# Reading a minibinder interface on alkylmercury lyase

Alkylmercury lyase, here from Pseudomonadota, is a bacterial enzyme that cleaves carbon–mercury bonds. Our site on it is a largely hydrophobic surface of helices and loops, with charged residues scattered around it.

Target sequence: MDKTIYSKKIAESLSSGNHPEEFATLFVTLLRQLVMGRPVSREALGTALGWSGQRVATVLEPAPGTEYDEQGNIIGLGLTLRETPHVFEVDGRRLYTWCALDTLMFPALIGKTARVTSRCVATGRPITLTVAPEAVLQVEPAETMVSLLTPDASPDIRCSFCCHVHFFASPSVANAWASTHPGIELVPVENAFGLGHLIAHKLLEDSERNTA

The starting binder, 94 residues with three helices at the interface: NDDDDEEEIEKEIERLIDQAIDAAEKLIKYYKEKKLPIKGSPFFFALFAFVHGAGGEYVDKISKNELSKEDKKELLSNLSTLAKLLIRGVKKIN

Here is the predicted structure of the unmutated complex.
């Protein structure tokens, strides 16, 4: 079977009613603005994108998990100003992510190195690592694991995905935890980084195609 | 030797892409039936967009000898993680 034709058939299924390149462009731009440590107005996002306010609203609407402050400014979409267990420090600014995988994926998207501080969800042991656009470094504990899954059909991604994507201090702790959490895939943090890196580069490629 | 090892890497990449596409198609069908919007994390959106476009592109690049052996090894490792994740997701919705 020609895999190119098969991939295109899947693409048509995903693209129906969605605009993946527009979302990739918006998301990358939004992350790069959020990393400055301040809320992002929809107007500022539109100006940076060269888009009308209506276009911004249309592209952002399918992402109902987007966090807003009382003034209606964006404060979070994966990367957030709102405190979570996952500290994502960039350029001396303390930000947060929704889940463990975000910390591994976002440095490539923003082109900056982050110092990550989190905790093993099972034991509370501190976990620290440095995540650069092309590498994960200084992982403590060295055998840190990450839990992954595909989201359920829940309307809230945080309840169906982010609540299950964690760091673990060791394989033994992770396996014990996973024995009571069906559907979880456990990987070494370097493998989670590899997957996140693959996804980040696709997002960057889609973003660049839309702006060319 | 390098040629034989590289050919085996290429065959495994193609096998993993086939598995990932099959699993992704099942998950996409499930999410469409549930009218599941892409929510919150771009990880989920990008994961399905990758399966959507990248699998065929990598097979094409391999056939055109456009990837180094090191690129193929890295791709193999990342595809193994992706395929395991998607296959486990399919088991979860069954």
């Amino acid at each position: 079977m020609d895999k190119t034709i098969y991939s295109k058939k899947i693409a048509e299924s995903l693209s129906s009613g969605n605009h993946p390149e527009e979302f990739a462009t918006l998301f990358v731009t939004l992350l790069r603005q959020l990393v400055m440590g301040r809320p992002v107005s929809r107007e500022a996002l539109g100006t940076a994108l060269g888009w009308s306010g209506q276009r911004v609203a249309t592209v952002l609407e399918p992402a109902p998990g987007t966090e807003y402050d009382e003034q209606g400014n964006i404060i979070g979409l994966g990367l957030t100003l709102r405190e979570t267990p996952h500290v994502f420090e960039v350029d001396g600014r303390r930000l947060y992510t929704w889940c463990a995988l975000d910390t591994l994926m976002f440095p490539a998207l923003i082109g900056k190195t982050a110092r990550v501080t989190s905790r093993c969800v099972a034991t509370g042991r501190p976990i620290t690592l440095t995540v650069a656009p092309e590498a994960v470094l200084q992982v403590e504990p060295a055998e840190t694991m990450v839990s992954l899954l595909t989201p359920d059909a829940s309307p809230d991604i945080r309840c169906s995905f982010c609540c299950h994507v964690h760091f673990f201090a060791s394989p033994s702790v992770a396996n014990a935890w996973a024995s009571t959490h069906p559907g979880i895939e456990l990987v070494p943090v370097e493998n989670a980084f590899g997957l996140g890196h693959l996804i980040a580069h696709k997002l960057l490629e889609d973003s660049e195609r839309n702006t060319a | 030797n390098d040629d034989d090892d590289e050919e085996e890497i290429e065959k495994e990449i193609e096998r993993l892409i086939d598995q990932a596409i099959d699993a992704a198609e099942k998950l996409i069908k499930y999410y469409k039936e549930k009218k599941l919007p892409i929510k919150g994390s771009p990880f989920f959106f990008a994961l399905f967009a990758f399966v959507h476009g990248a699998g065929g592109e990598y097979v094409d690049k391999i056939s055109k000898n456009e990837l180094s052996k090191e690129d193929k090894k890295e791709l193999l490792s990342n595809l193994s993680t992706l395929a395991k994740l998607l296959i486990r997701g399919v088991k979860k919705i069954n």

Every structure and binding effect here is computed, not measured. Each mutant is compared with the baseline, the best design so far. Swaps are always in the binder, and target residues are identified as such.

## Helix 3 and helix 1

Binder L82, in helix 3, rests against target L195. Does L82->Y give better affinity than the baseline has?

Result: No, predicted affinity is far poorer. No reliable binding arrangement emerges, perhaps because tyrosine's larger, polar-tipped ring cannot fit where leucine does.

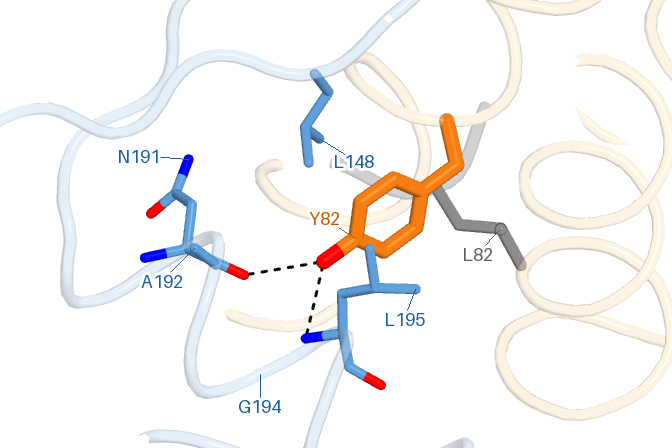
L82->Y near target L148, G194 and L195, with the old side chain gray, the new one orange and target residues blue. Dashes in these pictures mark polar contacts in a single prediction; a bond that most other predictions lack is treated as absent in the text.

Binder K34, in helix 1, has no stable partner, and L86, in helix 3, only grazes target T150. Compared with the baseline, does K34->R + L86->F improve binding?

Result: No, predicted binding declines sharply, and the mutant cannot be placed with confidence. Phenylalanine may crowd the interface, but neither swap is tested alone.

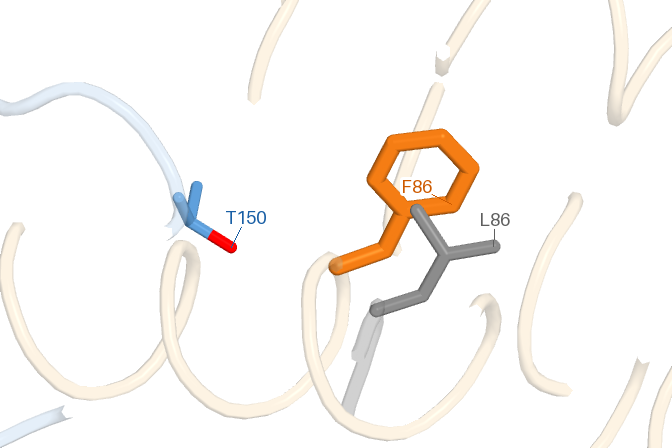
L86->F beside target T150.

Binder E25, in helix 1, lies against target Y6 and hydrogen-bonds to it. Should E25->W count as a gain-of-binding mutant?

Result: No, it is predicted to lose binding, and its placement is uncertain. Tryptophan cannot accept a hydrogen bond as glutamate does, which may be the cost.

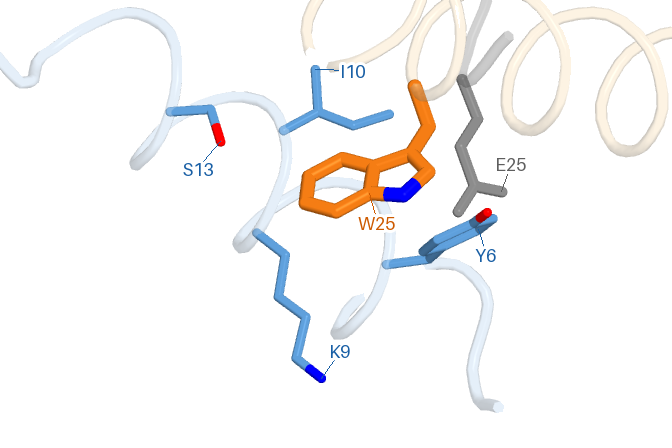
E25->W among target Y6, K9, I10 and S13.

## Helix 2 and its neighbours

Binder E57, in helix 2, sits near target E205, another negative charge. Does E57->I bring better affinity?

Result: No, computed affinity is poorer, with no dependable model of the complex. Removing a repulsion sounds helpful, so the contacts do not explain this loss.

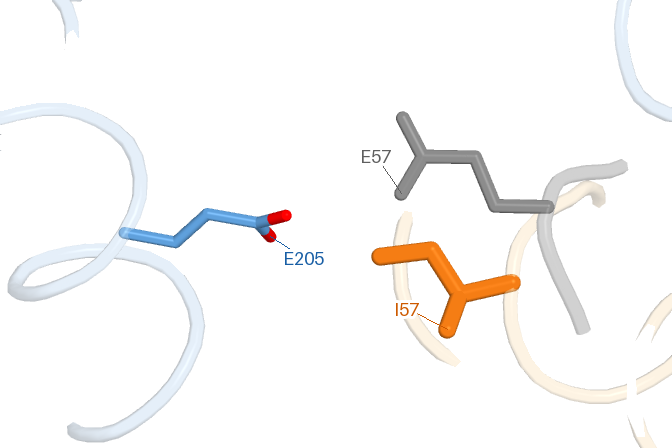
E57->I beside target E205.

Binder E25 hydrogen-bonds to target Y6, while binder L47, in helix 2, meets target I199. Does the E25->R + L47->F version improve on the baseline?

Result: No, modelled binding falls steeply, and no clear arrangement appears. Losing glutamate may hurt again, or the larger ring may fit badly; we cannot separate the two.

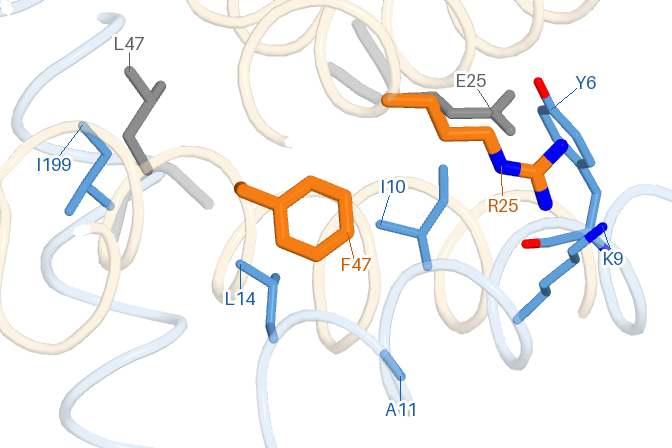
E25->R + L47->F laid onto the earlier design's pose, near target Y6, I10, L14 and I199.

In helix 2, binder P42 touches target F27, and binder F50 touches target L198. Is P42->F + F50->I a gain-of-binding mutant?

Result: No, it loses predicted binding and has no trustworthy placement. Both swaps are nonpolar, so altered shape at either position is a plausible cause.

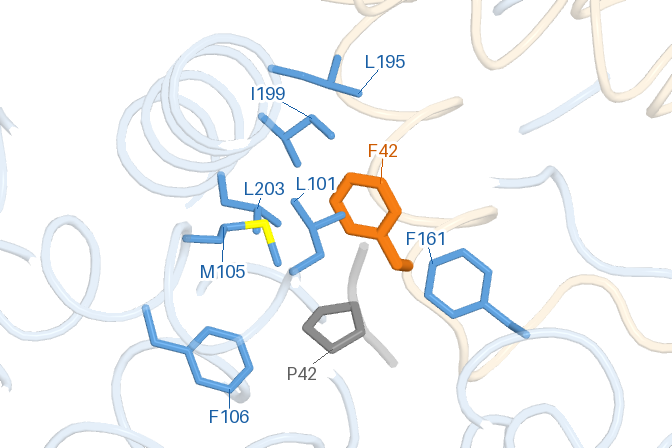
P42->F laid onto the earlier design's pose, among target L101, M105, F161 and I199.

Binder F48, in helix 2, leans on target L14. Does F48->A give better affinity than the baseline?

Result: No, expected affinity is poorer, and the complex is unresolved. A methyl group probably cannot cover the hydrophobic surface that the ring covers.

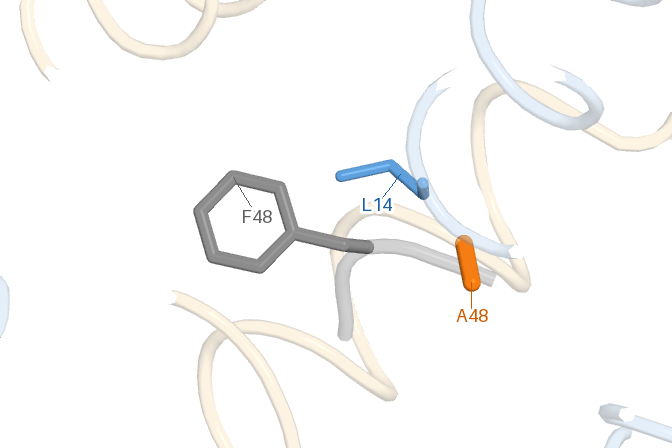
F48->A beside target L14.

Binder G55, also in helix 2, makes no lasting contact with the target. Can you tell whether G55->A improves binding?

Result: Predicted binding declines, leaving no convincing arrangement. Alanine usually suits a helix better than glycine, and the contacts offer no explanation.

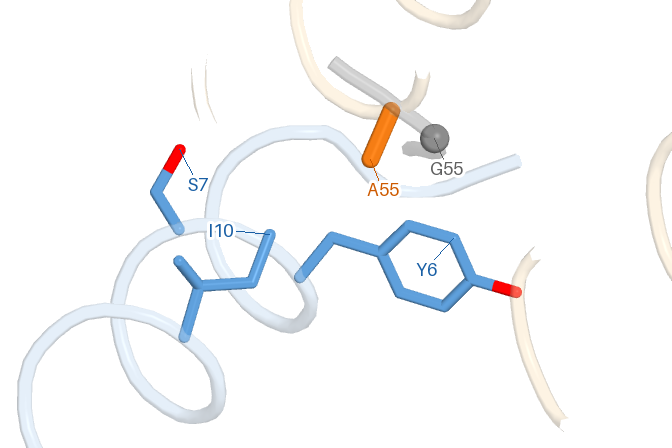
G55->A near target Y6, S7 and I10.

## Around the target's P151 loop and I199 helix

Binder K92, near the end of helix 3, forms a salt bridge with target D152. Should we consider K92->L a gain-of-binding mutant?

Result: No, it loses binding in the prediction. Leucine merely brushes target T150. Elsewhere, binder D18 loses its salt bridge to target K3, and binder F48 and R88 lose their packing against target L14 and I184, respectively. The lysine may help seat the whole binder.

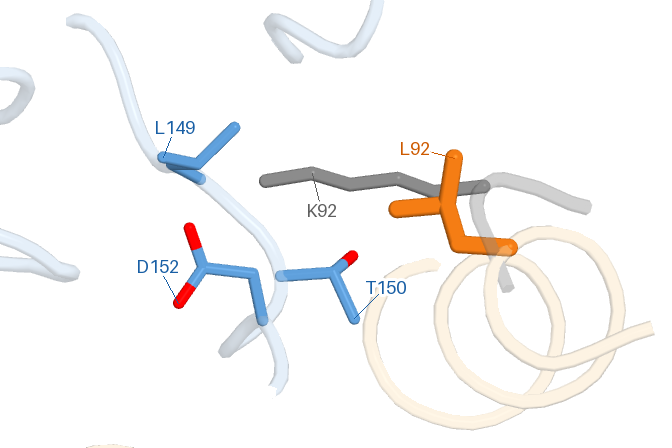
K92->L near target L149, T150 and D152.

Binder A46, in helix 2, nestles against target I199 and L203. Does A46->I offer better affinity?

Result: No, modelled affinity is poorer, and the binder finds no reliable position. The surroundings are hydrophobic, but they probably leave too little room for a branched side chain.

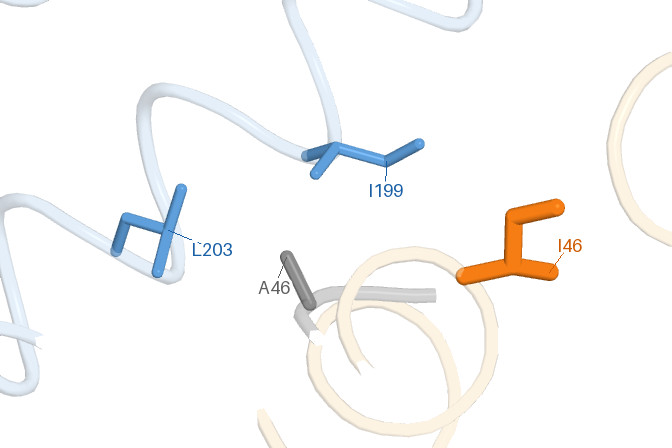
A46->I laid onto the earlier design's pose, beside target I199 and L203.

Binder I28, in helix 1, contacts target L14, and binder F43, in helix 2, contacts target F161. Against the baseline, does I28->L + F43->L improve binding?

Result: No, computed binding declines. The binder shifts: its L28 only skims target I10 and L14, and its L43 meets target P151. Binder F44 moves from target P151 to L14, and binder T81 leaves target L195. The original shapes may set how the helices sit, though either swap could be responsible.

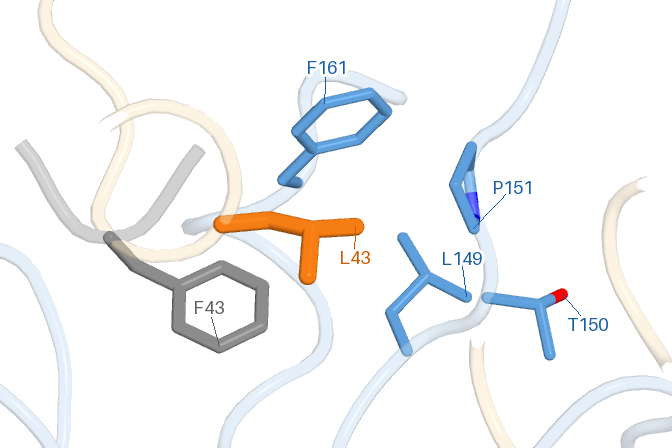
F43->L near target P151 and F161, with the old binder laid onto the new pose.

In helix 1, binder Y30 has no regular partner, while Y31 hydrogen-bonds to the backbone of target P151. Does Y30->F + Y31->L qualify as a gain of binding?

Result: No, a loss is predicted. Neither new residue keeps a target contact. Binder K84 gains a salt bridge to target E185, but binder E25 loses its hydrogen bond to target Y6. Removing the hydroxyl of binder Y31 is a plausible cause, though it is not isolated.

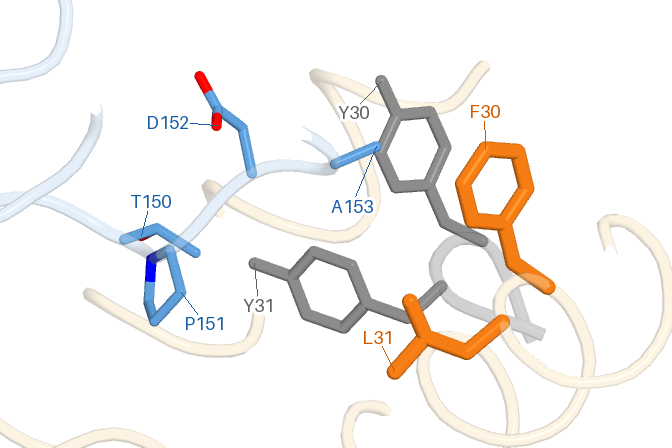
Y30->F + Y31->L near target P151, D152 and A153.

## The middle of helix 2 and the helix 3 face

Binder H52 lies on target A11, and neighbouring binder G53 scarcely reaches target K202. Does H52->N + G53->D give better affinity than the baseline?

Result: Yes, predicted affinity is far better, and this mutant becomes the baseline. Binder N52 fits against target S7, I10 and A11, hydrogen-bonding through its own backbone to S7 and also to the backbone of A11. Binder D53 forms a salt bridge with target K202, despite the like charge of target D206 nearby. These polar pairings probably drive the gain, but we cannot apportion it between the swaps.

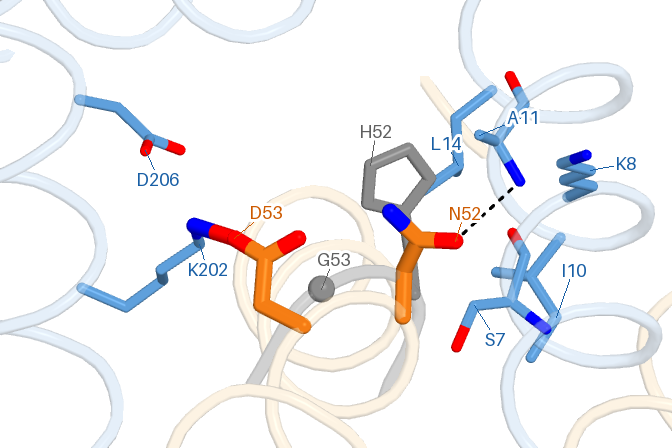
H52->N + G53->D among target S7, I10, A11, K202 and D206.

In this baseline, binder Y30 touches target A153, and binder L82 still rests on target L195. Does the Y30->S + L82->D version show improved binding?

Result: No, expected binding drops greatly, with no credible placement. Pressing a charge against leucine is probably costly, although the serine may contribute. Together with the tyrosine mutant, this suggests that binder position 82 prefers a medium-sized nonpolar group.

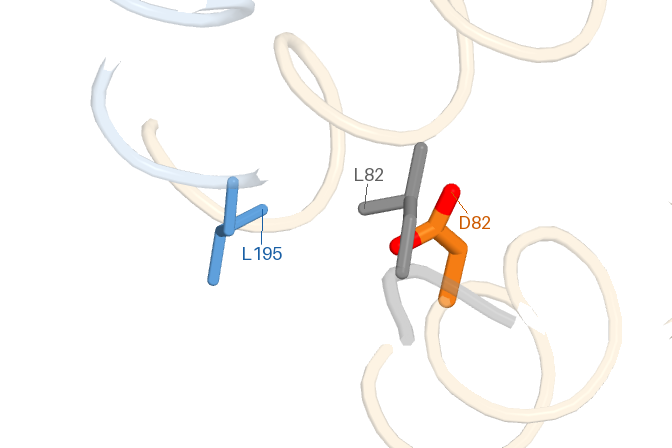
L82->D beside target L195.

## The connecting loop and early helix 2

Binder L36, in the loop after helix 1, lies along target A153, S154 and P155. Should L36->I be considered a gain-of-binding mutant?

Result: Yes, it gains predicted binding and joins N52 and D53 in the baseline. Of those target partners, isoleucine keeps only A153, so the contacts do not explain the gain. Its branching near the backbone might favor a useful loop shape.

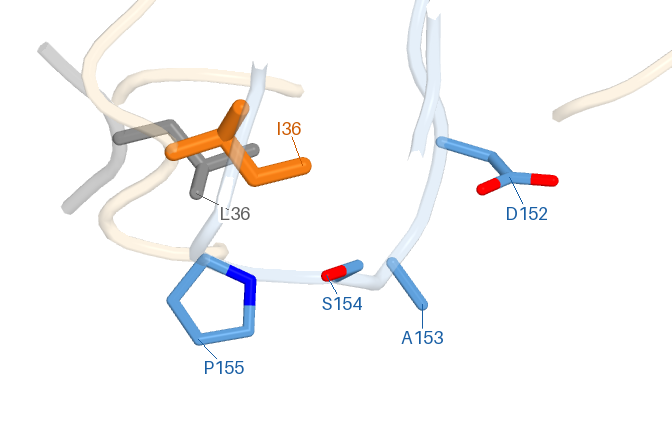
L36->I beside target D152, A153, S154 and P155.

Binder A46 now sits against target L203. Does A46->G give better affinity than this baseline has?

Result: Yes, computed affinity is better, and the swap is kept. Glycine only lightly touches target I199, K202 and L203. Binder Y30, I36 and P37 gain contacts with target D152, F161 and I157, respectively, while others go, including that of binder F44 with target F161. Since isoleucine fares worse here, a smaller residue plausibly lets helix 2 settle more comfortably.

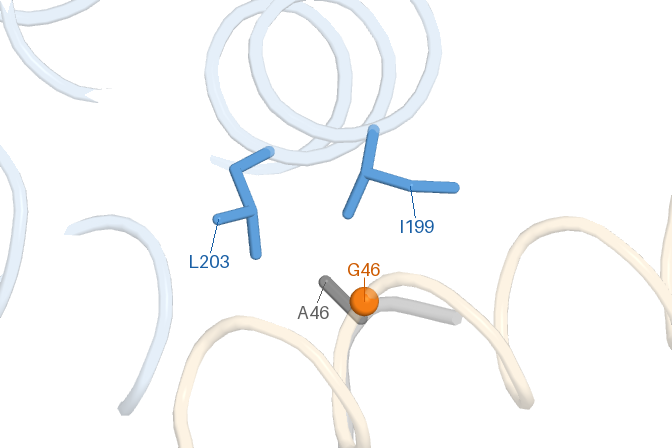
A46->G beside target I199 and L203.

## The whole interface

The best design carries L36->I + A46->G + H52->N + G53->D. Its predicted binding is far better than the starting design's, and its interface is modelled with confidence.

Final sequence: NDDDDEEEIEKEIERLIDQAIDAAEKLIKYYKEKKIPIKGSPFFFGLFAFVNDAGGEYVDKISKNELSKEDKKELLSNLSTLAKLLIRGVKKIN

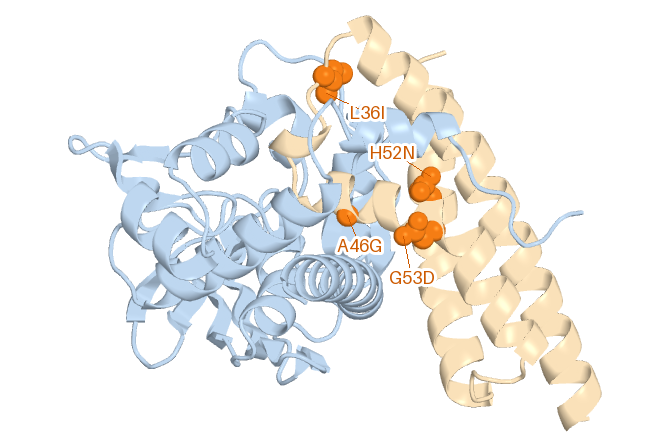
The whole final complex, with the target pale blue, the binder pale orange and side chains that differ from the start as orange spheres.

What, then, does this target want? The predictions favor a hydrophobic face on helix 2. Binder P42 and F45 meet target F23, binder F43, L47 and F50 gather around target I199, and binder F48 covers target L14. Within that face, position 46 does best with glycine. On helix 3, leucine suits position 82 opposite target L195, and in the binder's loop, isoleucine is preferred to leucine at 36.

Around this core, the predictions favor matched polar groups: binder N52 and D53 together, facing target A11 and K202, and binder Y31 and K92 hydrogen-bonding to the target loop at P151 and T150. They also favor keeping binder E25, G55 and E57, although the contacts do not explain the last two.

They argue against bulk at binder position 46, trimming 48 to alanine, a nonpolar replacement at 92, and tyrosine or, less certainly, a charge at 82. Making a side chain larger or greasier is no dependable route to better predicted binding here.